The surface that this binder covered on a Listeria universal stress protein had three parts: a strand with backbone available for pairing, a largely hydrophobic patch formed by a loop and a helix, and a more polar region around the amino terminus.

Target sequence: MMKEYGRILTAVDGSESGEAAFFKAVQVALRNHAELLIVNVVDTLYFANVTAADGGATVNQFTETSKQLLEDYRKRAEEMGLSKVNAEVVYGSPKARIVEIAEEDFHPDLIVVGAVGQSRLARMLLGSVASYVTIHAPCDVLVERESISKK

Starting minibinder, 72 residues: PPPPALRVLLVKPPPDEEAGDPEDFTIVVLPPGRDPDESARRMGLDVYASVPLPLDGDEADFERAIREALAQ

Predicted complex (target, then binder):
């Protein structure tokens, strides 16, 4: 029996490959009539010392930026015809948090990520997030590459 | 007994998406026991190549798997 995807998780970070992954996730969700969860991870472990020094002001600024990014993506998904879409800011180490959400919270049957993040990895096929998620995820993983050539 | 393995797929958009680079493939990784053709069909993509990846593989193993798939 052919199974449809029911719950799709995608992580976005403002990069071109993350945006390509978002569009692919919406296309697959429409094809499968699936629920889509869009997450952006604010890396609080990276900012631990800054947070102690500024009372959390830098993390709050990144949180607001994350909310704006996610609202834009959520609206774009709705404009493409997807009705079951949610977006959440989450905190922690990006690669670990994505796997943790999949294993313990959302339980997706498909994760869609970009091949590379915001940092340029011209020599690498996959960035650290995509590499980690593909190896550790409890479900199918689709890794979309750099181009937003999708029309 | 052979250990279970992940499946690394190179998949391509259907032929009506010709604006992209000829090497414009998407990478899919499947847990053991998935049917690659069924998974690709649910995604709306065609399987170009498929190779195994050990469950305990690292980034170097992943890169090697992709290179092997491209050589097919």
């Amino acid at each position: 029996m052919m199974k449809e995807y029911g719950r799709i998780l995608t992580a976005v970070d403002g990069s071109e490959s993350g945006e390509a992954a978002f569009f692919k996730a919406v296309q697959v969700a429409l094809r499968n009539h699936a629920e889509l969860l869009i997450v952006n991870v604010v890396d609080t472990l990276y900012f631990a010392n800054v947070t102690a020094a500024d009372g959390g002001a830098t993390v709050n600024q990144f949180t607001e930026t994350s909310k704006q990014l996610l609202e834009d993506y959520r609206k774009r998904a709705e404009e493409m015809g997807l009705s079951k879409v949610n977006a959440e800011v989450v905190y922690g180490s990006p690669k670990a948090r994505i796997v943790e959400i999949a294993e313990e919270d959302f339980h997706p049957d498909l994760i869609v990520v970009g091949a590379v993040g915001q940092s340029r990895l011209a020599r690498m096929l996959l960035g650290s997030v995509a590499s980690y998620v593909t190896i550790h995820a409890p479900c199918d993983v689709l890794v979309e590459r750099e181009s937003i050539s999708k029309k | 007994p052979p250990p279970p393995a992940l499946r690394v797929l190179l998949v391509k958009p259907p032929p009506d998406e010709e604006a992209g680079d000829p090497e414009d493939f998407t990478i899919v990784v499947l847990p053991p026991g998935r049917d690659p053709d069924e998974s690709a069909r649910r995604m709306g993509l065609d399987v170009y190549a498929s190779v195994p990846l050990p469950l305990d593989g690292d980034e170097a193993d992943f890169e090697r798997a992709i290179r092997e798939a491209l050589a097919q």

The structures were computed, as was every verdict on whether a replacement strengthened, weakened or maintained binding; nothing was measured.

At the start, Ile27 and Val29 in the binder's second strand formed backbone hydrogen bonds with target Val143 and Val141. The binder's first helix met the amino-terminal region, and its second lay against target Leu125 and Leu126. Each candidate was made from, and compared with, the best design so far, called the incumbent.

Applied to the starting binder, tyrosine in place of Val29 and histidine in place of Ser39 were predicted to be severely detrimental to binding. Val29 had rested against target Thr134 within the strand pairing, while Ser39, in the first helix, had only grazed target Tyr5 and Asp140. The candidate could not be placed reliably on the target. A bulky ring may have disrupted the pairing, but neither replacement could be blamed separately, and both were dropped.

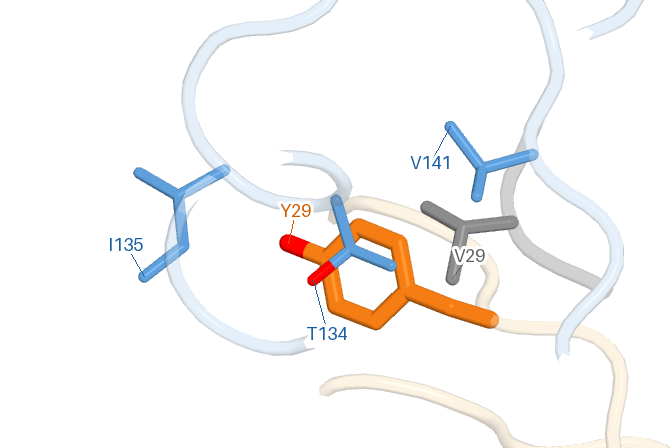
Tyrosine (orange) in place of Val29 (gray), with target Thr134, Ile135 and Val141 in blue. These views use one predicted model apiece and draw its polar contacts as dashes; the text follows the consensus of the predictions, so the two can differ.

The takeaway for tyrosine in place of Phe62 was that predicted binding held steady. Either ring, projecting from the second helix, leaned on target Leu126, so the added hydroxyl appeared to offer little. The starting design remained the incumbent.

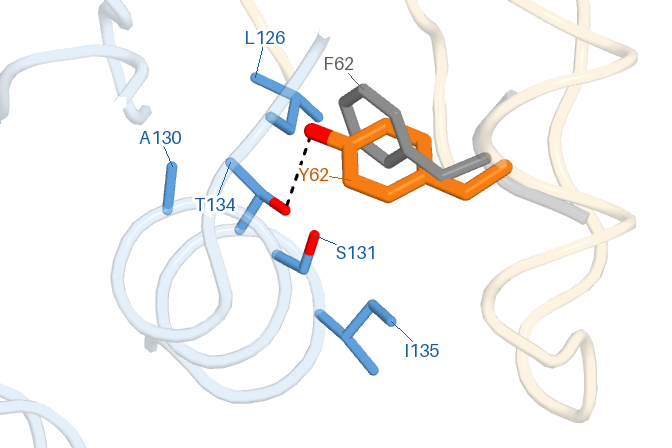
Tyrosine in place of Phe62, near target Leu126, Ser131, Thr134 and Ile135.

With aspartate in place of Glu17, modelled engagement of the target persisted essentially unchanged. Neither acid made a lasting target contact from this binder loop, which probably explained why shortening it mattered little. Glutamate stayed.

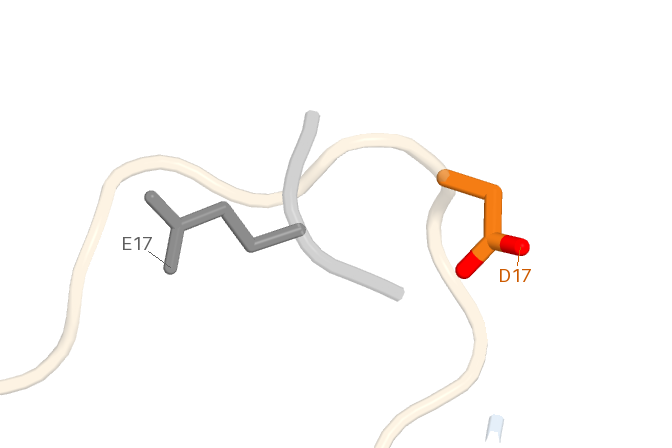
Aspartate in place of Glu17, with the old binder overlaid on the new pose and no target residue near enough to draw.

Glutamine in place of Pro31 was predicted to benefit binding. Just beyond the second strand, proline had simply touched target Cys139. Glutamine contacted target Pro138 too and hydrogen-bonded to the backbone of Cys139, while its own backbone bonded to target Asp140. Proline has neither a backbone NH nor a polar side chain, so the new bonds plausibly explained the gain, although contacts also shifted elsewhere. This candidate became the incumbent.

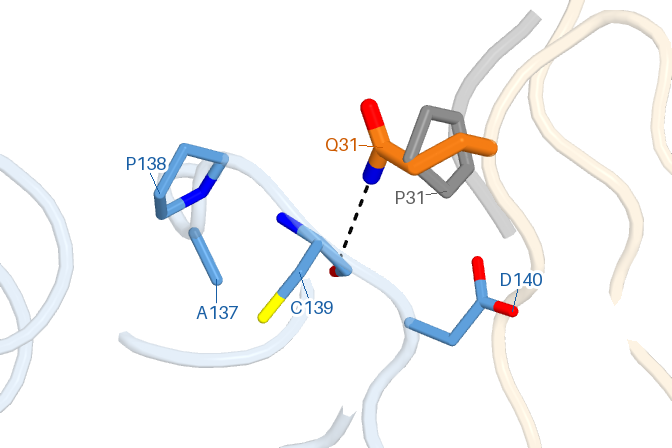
Glutamine in place of Pro31, beside target Pro138, Cys139 and Asp140.

For glutamine in place of Glu59 together with valine in place of Ile66, computed binding held level. These second-helix positions kept their respective target partners, Ser131 and Leu125, suggesting that neither contact required the charge or the extra carbon. The pair was not adopted.

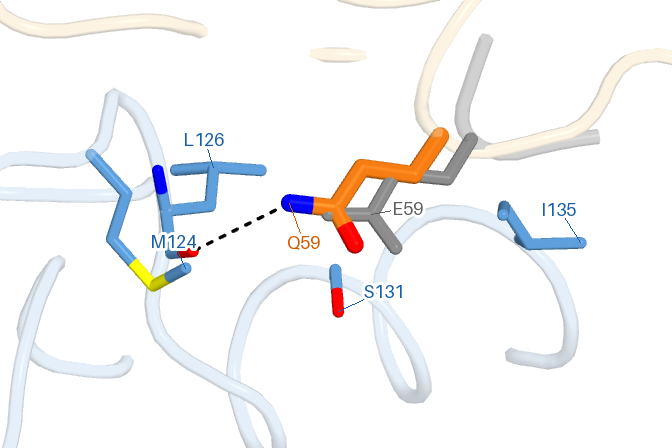
Glutamine in place of Glu59, with target Met124, Leu126, Ser131 and Ile135.

Engagement by the candidate with aspartate in place of the binder's Val28 was expected to stay much the same. This strand position lay against target Leu142 before and after. A charge is ordinarily a poor partner for leucine, but renewed contacts from binder Phe25 and Met43 may have compensated, even as Glu17 lost its hold. Valine was retained.

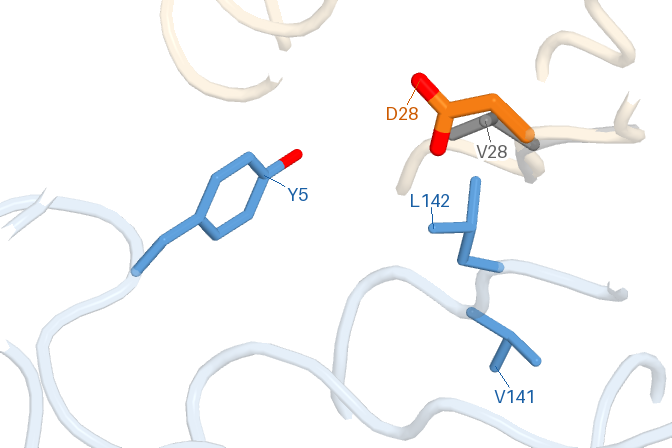
Aspartate in place of binder Val28, near target Tyr5, Val141 and Leu142.

Applied to the incumbent, tryptophan in place of Asp24 was predicted to be neutral for binding. The loop aspartate had skimmed target Arg145 and Ile148, and tryptophan merely brushed Arg145. The large ring apparently found nowhere to bury itself, and it was not kept.

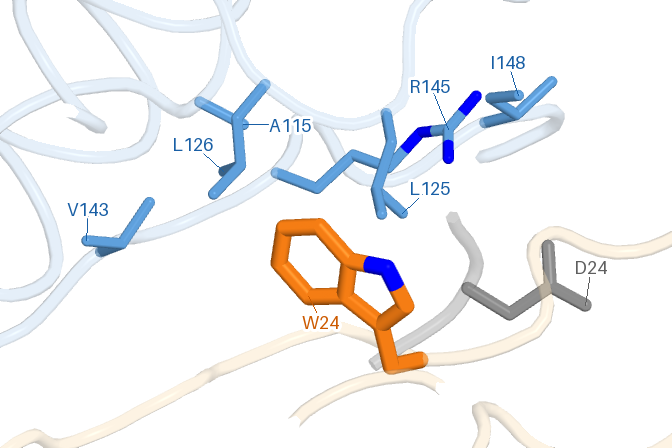
Tryptophan in place of Asp24, with target Leu125, Leu126, Arg145 and Ile148.

The verdict on leucine in place of Phe62 was that predicted binding improved. Phenylalanine had contacted target Leu126, whereas leucine also reached Thr134 and Ile135 on the target helix. A branched aliphatic side chain seemed to fit this patch better than a flat ring. The binder loop carrying Asp24 and Phe25 gained contacts too, including a backbone hydrogen bond to target Arg145. Leu62 joined Gln31 in the incumbent.

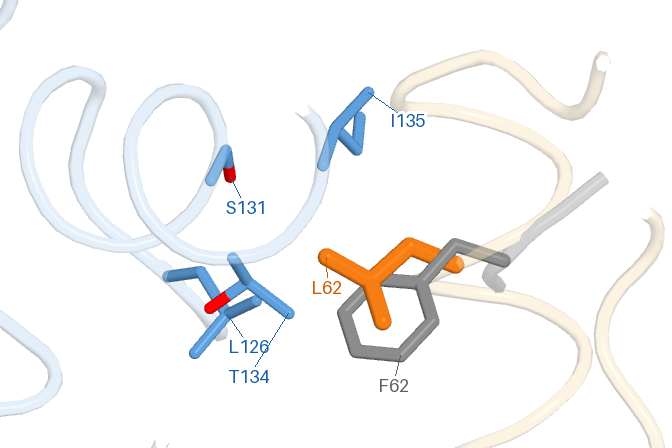
Leucine in place of Phe62, among target Leu126, Ser131, Thr134 and Ile135.

Modelled engagement stayed about level with tyrosine in place of Leu45. The loop leucine had hardly reached target Leu142, while tyrosine lay against target Lys24 and hydrogen-bonded to Glu144. However, the recent contacts of binder Asp24 and Phe25 disappeared, perhaps cancelling the gain. The incumbent stood.

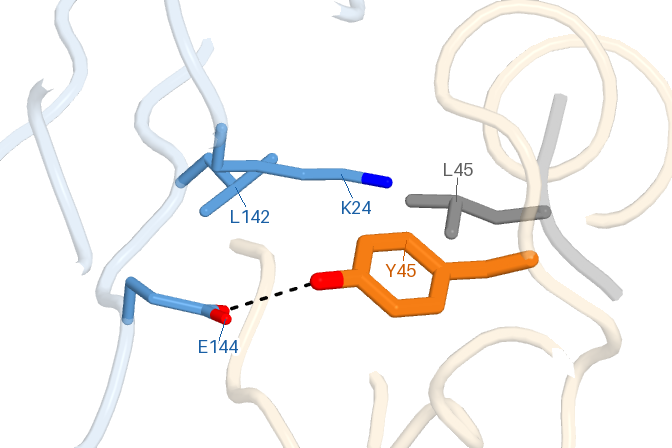
Tyrosine in place of Leu45, near target Lys24, Leu142 and Glu144.

For lysine in place of Arg41, the computed result was steady binding. This first-helix position hydrogen-bonded to target Arg31 through its backbone, which lysine supplied equally well. Arginine stayed.

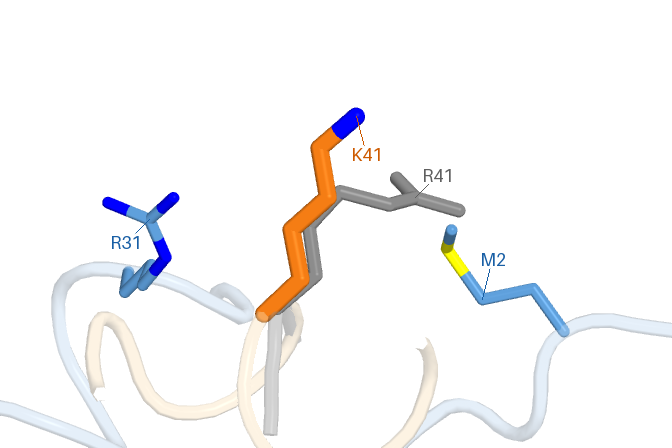
Lysine in place of Arg41, beside target Met2 and Arg31.

Tyrosine in place of Leu62 was predicted to be detrimental to binding. It kept contact with target Leu126 and Thr134 but lost Ile135, and new contacts elsewhere with target Met124 evidently did not make up the difference. The patch again appeared to prefer an aliphatic side chain, and leucine remained.

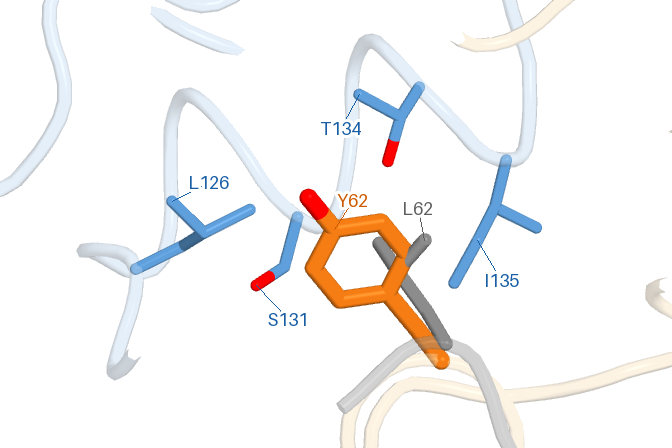
Tyrosine in place of Leu62, among target Leu126, Ser131, Thr134 and Ile135.

The takeaway for methionine in place of Val29 was that predicted binding deteriorated. Both residues touched target Thr134 and paired with Val141, so the local contacts did not explain the loss. Compact, beta-branched valine favors strand geometry and may have fitted better, a reading consistent with the earlier candidate carrying tyrosine here. Valine was kept.

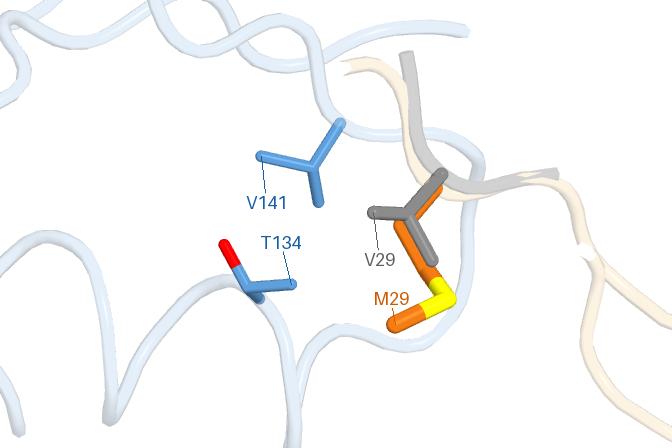
Methionine in place of Val29, beside target Thr134 and Val141.

With tyrosine in place of Met43, modelled engagement waned. From the first helix, methionine had nestled among the target's Tyr5, Val28 and Leu110. Tyrosine kept those neighbors, added target Leu142 and hydrogen-bonded to Tyr5, so the extra contacts were a poor guide to the outcome. Perhaps this hydrophobic site accommodated a flexible chain more easily than a rigid, polar-tipped ring. Methionine stayed.

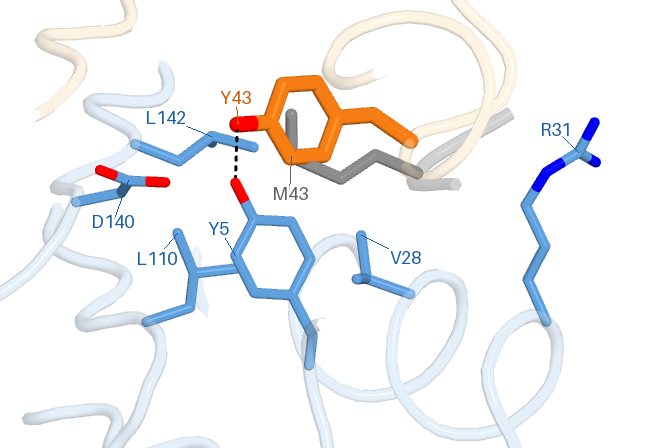
Tyrosine in place of Met43, among target Tyr5, Val28, Leu110 and Leu142.

Applied together, proline in place of Thr26 and tyrosine in place of Leu45 were predicted to be beneficial for binding. Just before the second strand, threonine had touched target Leu142 and hydrogen-bonded to Glu144. Proline simply rested against Glu144, while Tyr45 supplied a hydrogen bond to it and contacted target Lys24 and Leu142. Since Tyr45 alone had been neutral, the gain seemed to need proline, either by itself or in cooperation with tyrosine. Its ring may have steadied the entry to the strand. Both replacements passed into the incumbent.

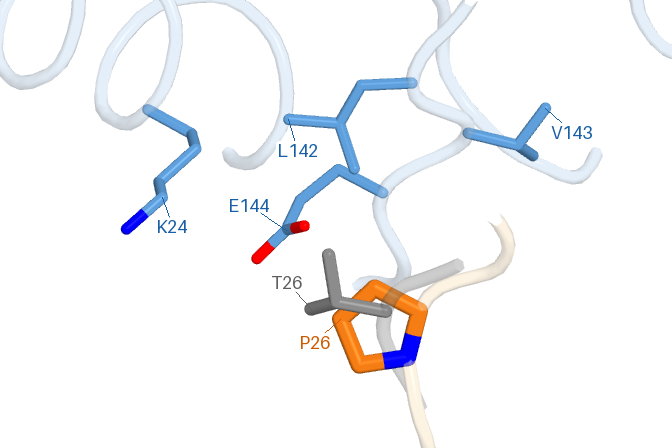
Proline in place of Thr26, with target Lys24, Leu142, Val143 and Glu144.

For histidine in place of Tyr45, expected binding held steady. Histidine hydrogen-bonded to target Lys24 but gave up Leu142 and Glu144, suggesting that tyrosine's particular contacts were dispensable. With no clear gain, Tyr45 remained.

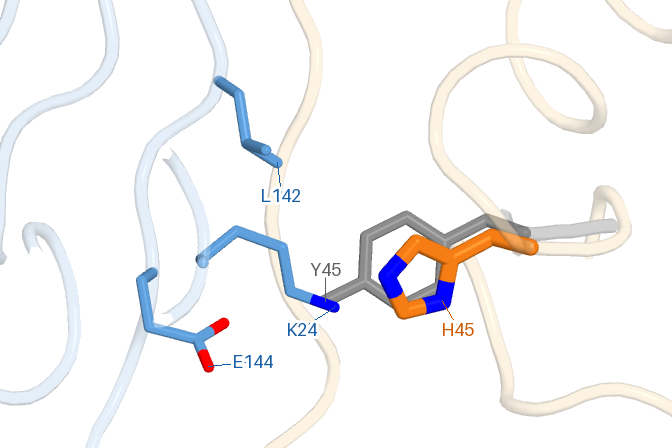
Histidine in place of Tyr45, near target Lys24, Leu142 and Glu144.

Computed engagement was little changed with aspartate in place of Glu38 and asparagine in place of Ser39. In the first helix, the shorter acid still touched target Met2. Asparagine hydrogen-bonded to target Tyr5, which serine had only grazed, and to the backbone of Lys3. Such bonds may only repay the cost of displacing water. Neither replacement was carried forward.

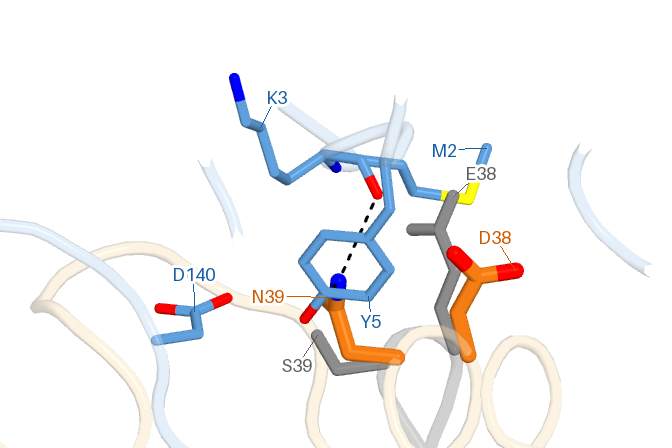
Aspartate in place of Glu38 and asparagine in place of Ser39, with target Met2, Lys3, Tyr5 and Asp140.

Methionine in place of Leu62 was predicted to be neutral for binding. In this incumbent, leucine touched target Leu126, Ser131 and Ile135, whereas methionine settled against Thr134. Nonaromatic, hydrophobic character therefore seemed to matter more than the exact partners. Leucine kept its place.

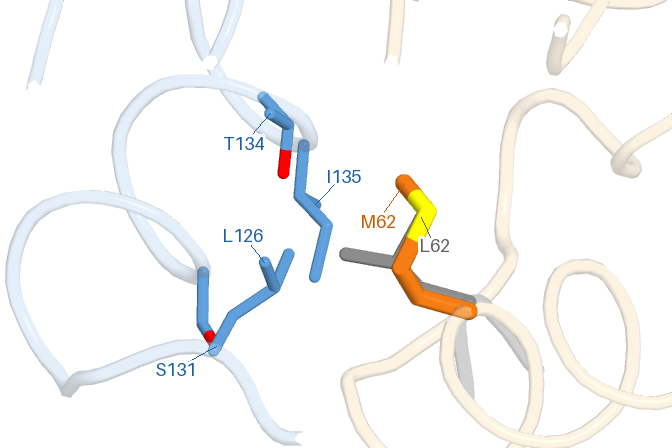
Methionine in place of Leu62, among target Leu126, Ser131, Thr134 and Ile135.

The verdict on leucine in place of Glu38 was that modelled binding held level. The contact with target Met2 vanished, while binder Arg34 gained a salt bridge to target Glu4. Either the two changes balanced or the lost contact had contributed little. The incumbent was unchanged.

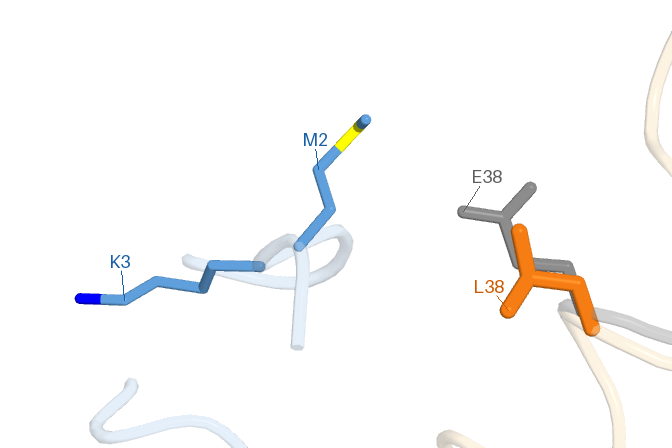
Leucine in place of Glu38, near target Met2 and Lys3.

With tyrosine in place of the binder's Val28 and serine in place of Leu30, predicted engagement weakened. Valine had lain against target Leu142, but tyrosine instead hydrogen-bonded to target Tyr5 and Asp140. Serine scarcely reached Asp140, on which leucine had rested, and binder Pro26 and Ile27 also lost contacts. Poorer packing along the paired strand was a plausible cause, though the two replacements could not be judged separately. Both were set aside.

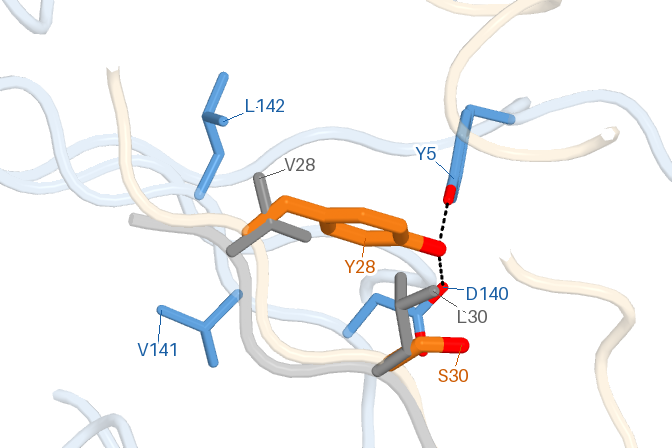
Tyrosine in place of binder Val28 and serine in place of Leu30, with target Tyr5, Asp140, Val141 and Leu142.

The best design overall carried proline in place of Thr26, glutamine in place of Pro31, tyrosine in place of Leu45 and leucine in place of Phe62. Its interface was modelled with confidence, and it was predicted to bind far better than the start.

Final sequence: PPPPALRVLLVKPPPDEEAGDPEDFPIVVLQPGRDPDESARRMGYDVYASVPLPLDGDEADLERAIREALAQ

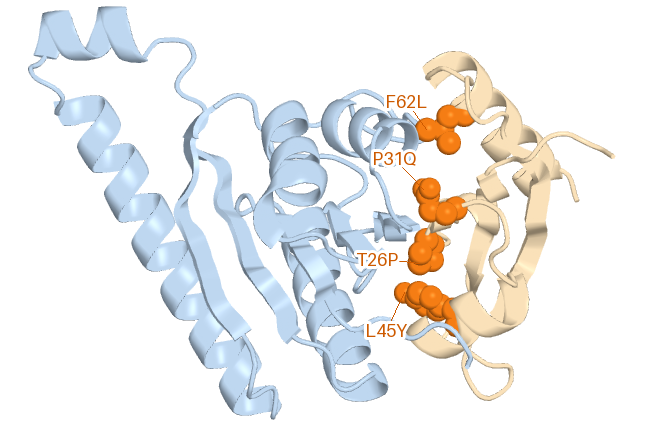
The final complex, with the target pale blue, the binder pale orange and side chains that differ from the start as orange spheres.

The predictions favored a binder whose positions 27 and 29 paired with the backbone of target Val143 and Val141, with compact valine at 29. At one end of that strand they favored glutamine at 31, able to hydrogen-bond to the target loop. At the other they favored proline at 26, accompanied by tyrosine or histidine at 45 facing target Lys24. Binder position 62 did best with leucine or methionine against the patch around target Leu126, Thr134 and Ile135, and position 43 with flexible methionine beside target Tyr5.

The predictions argued against aromatic rings at binder position 62, tyrosine at 43, larger side chains at 29, and tyrosine at 28 combined with serine at 30. They were largely indifferent to the replacements tried at 17, 24, 38, 41, 59 and 66, and an added hydrogen bond did not reliably bring better predicted binding.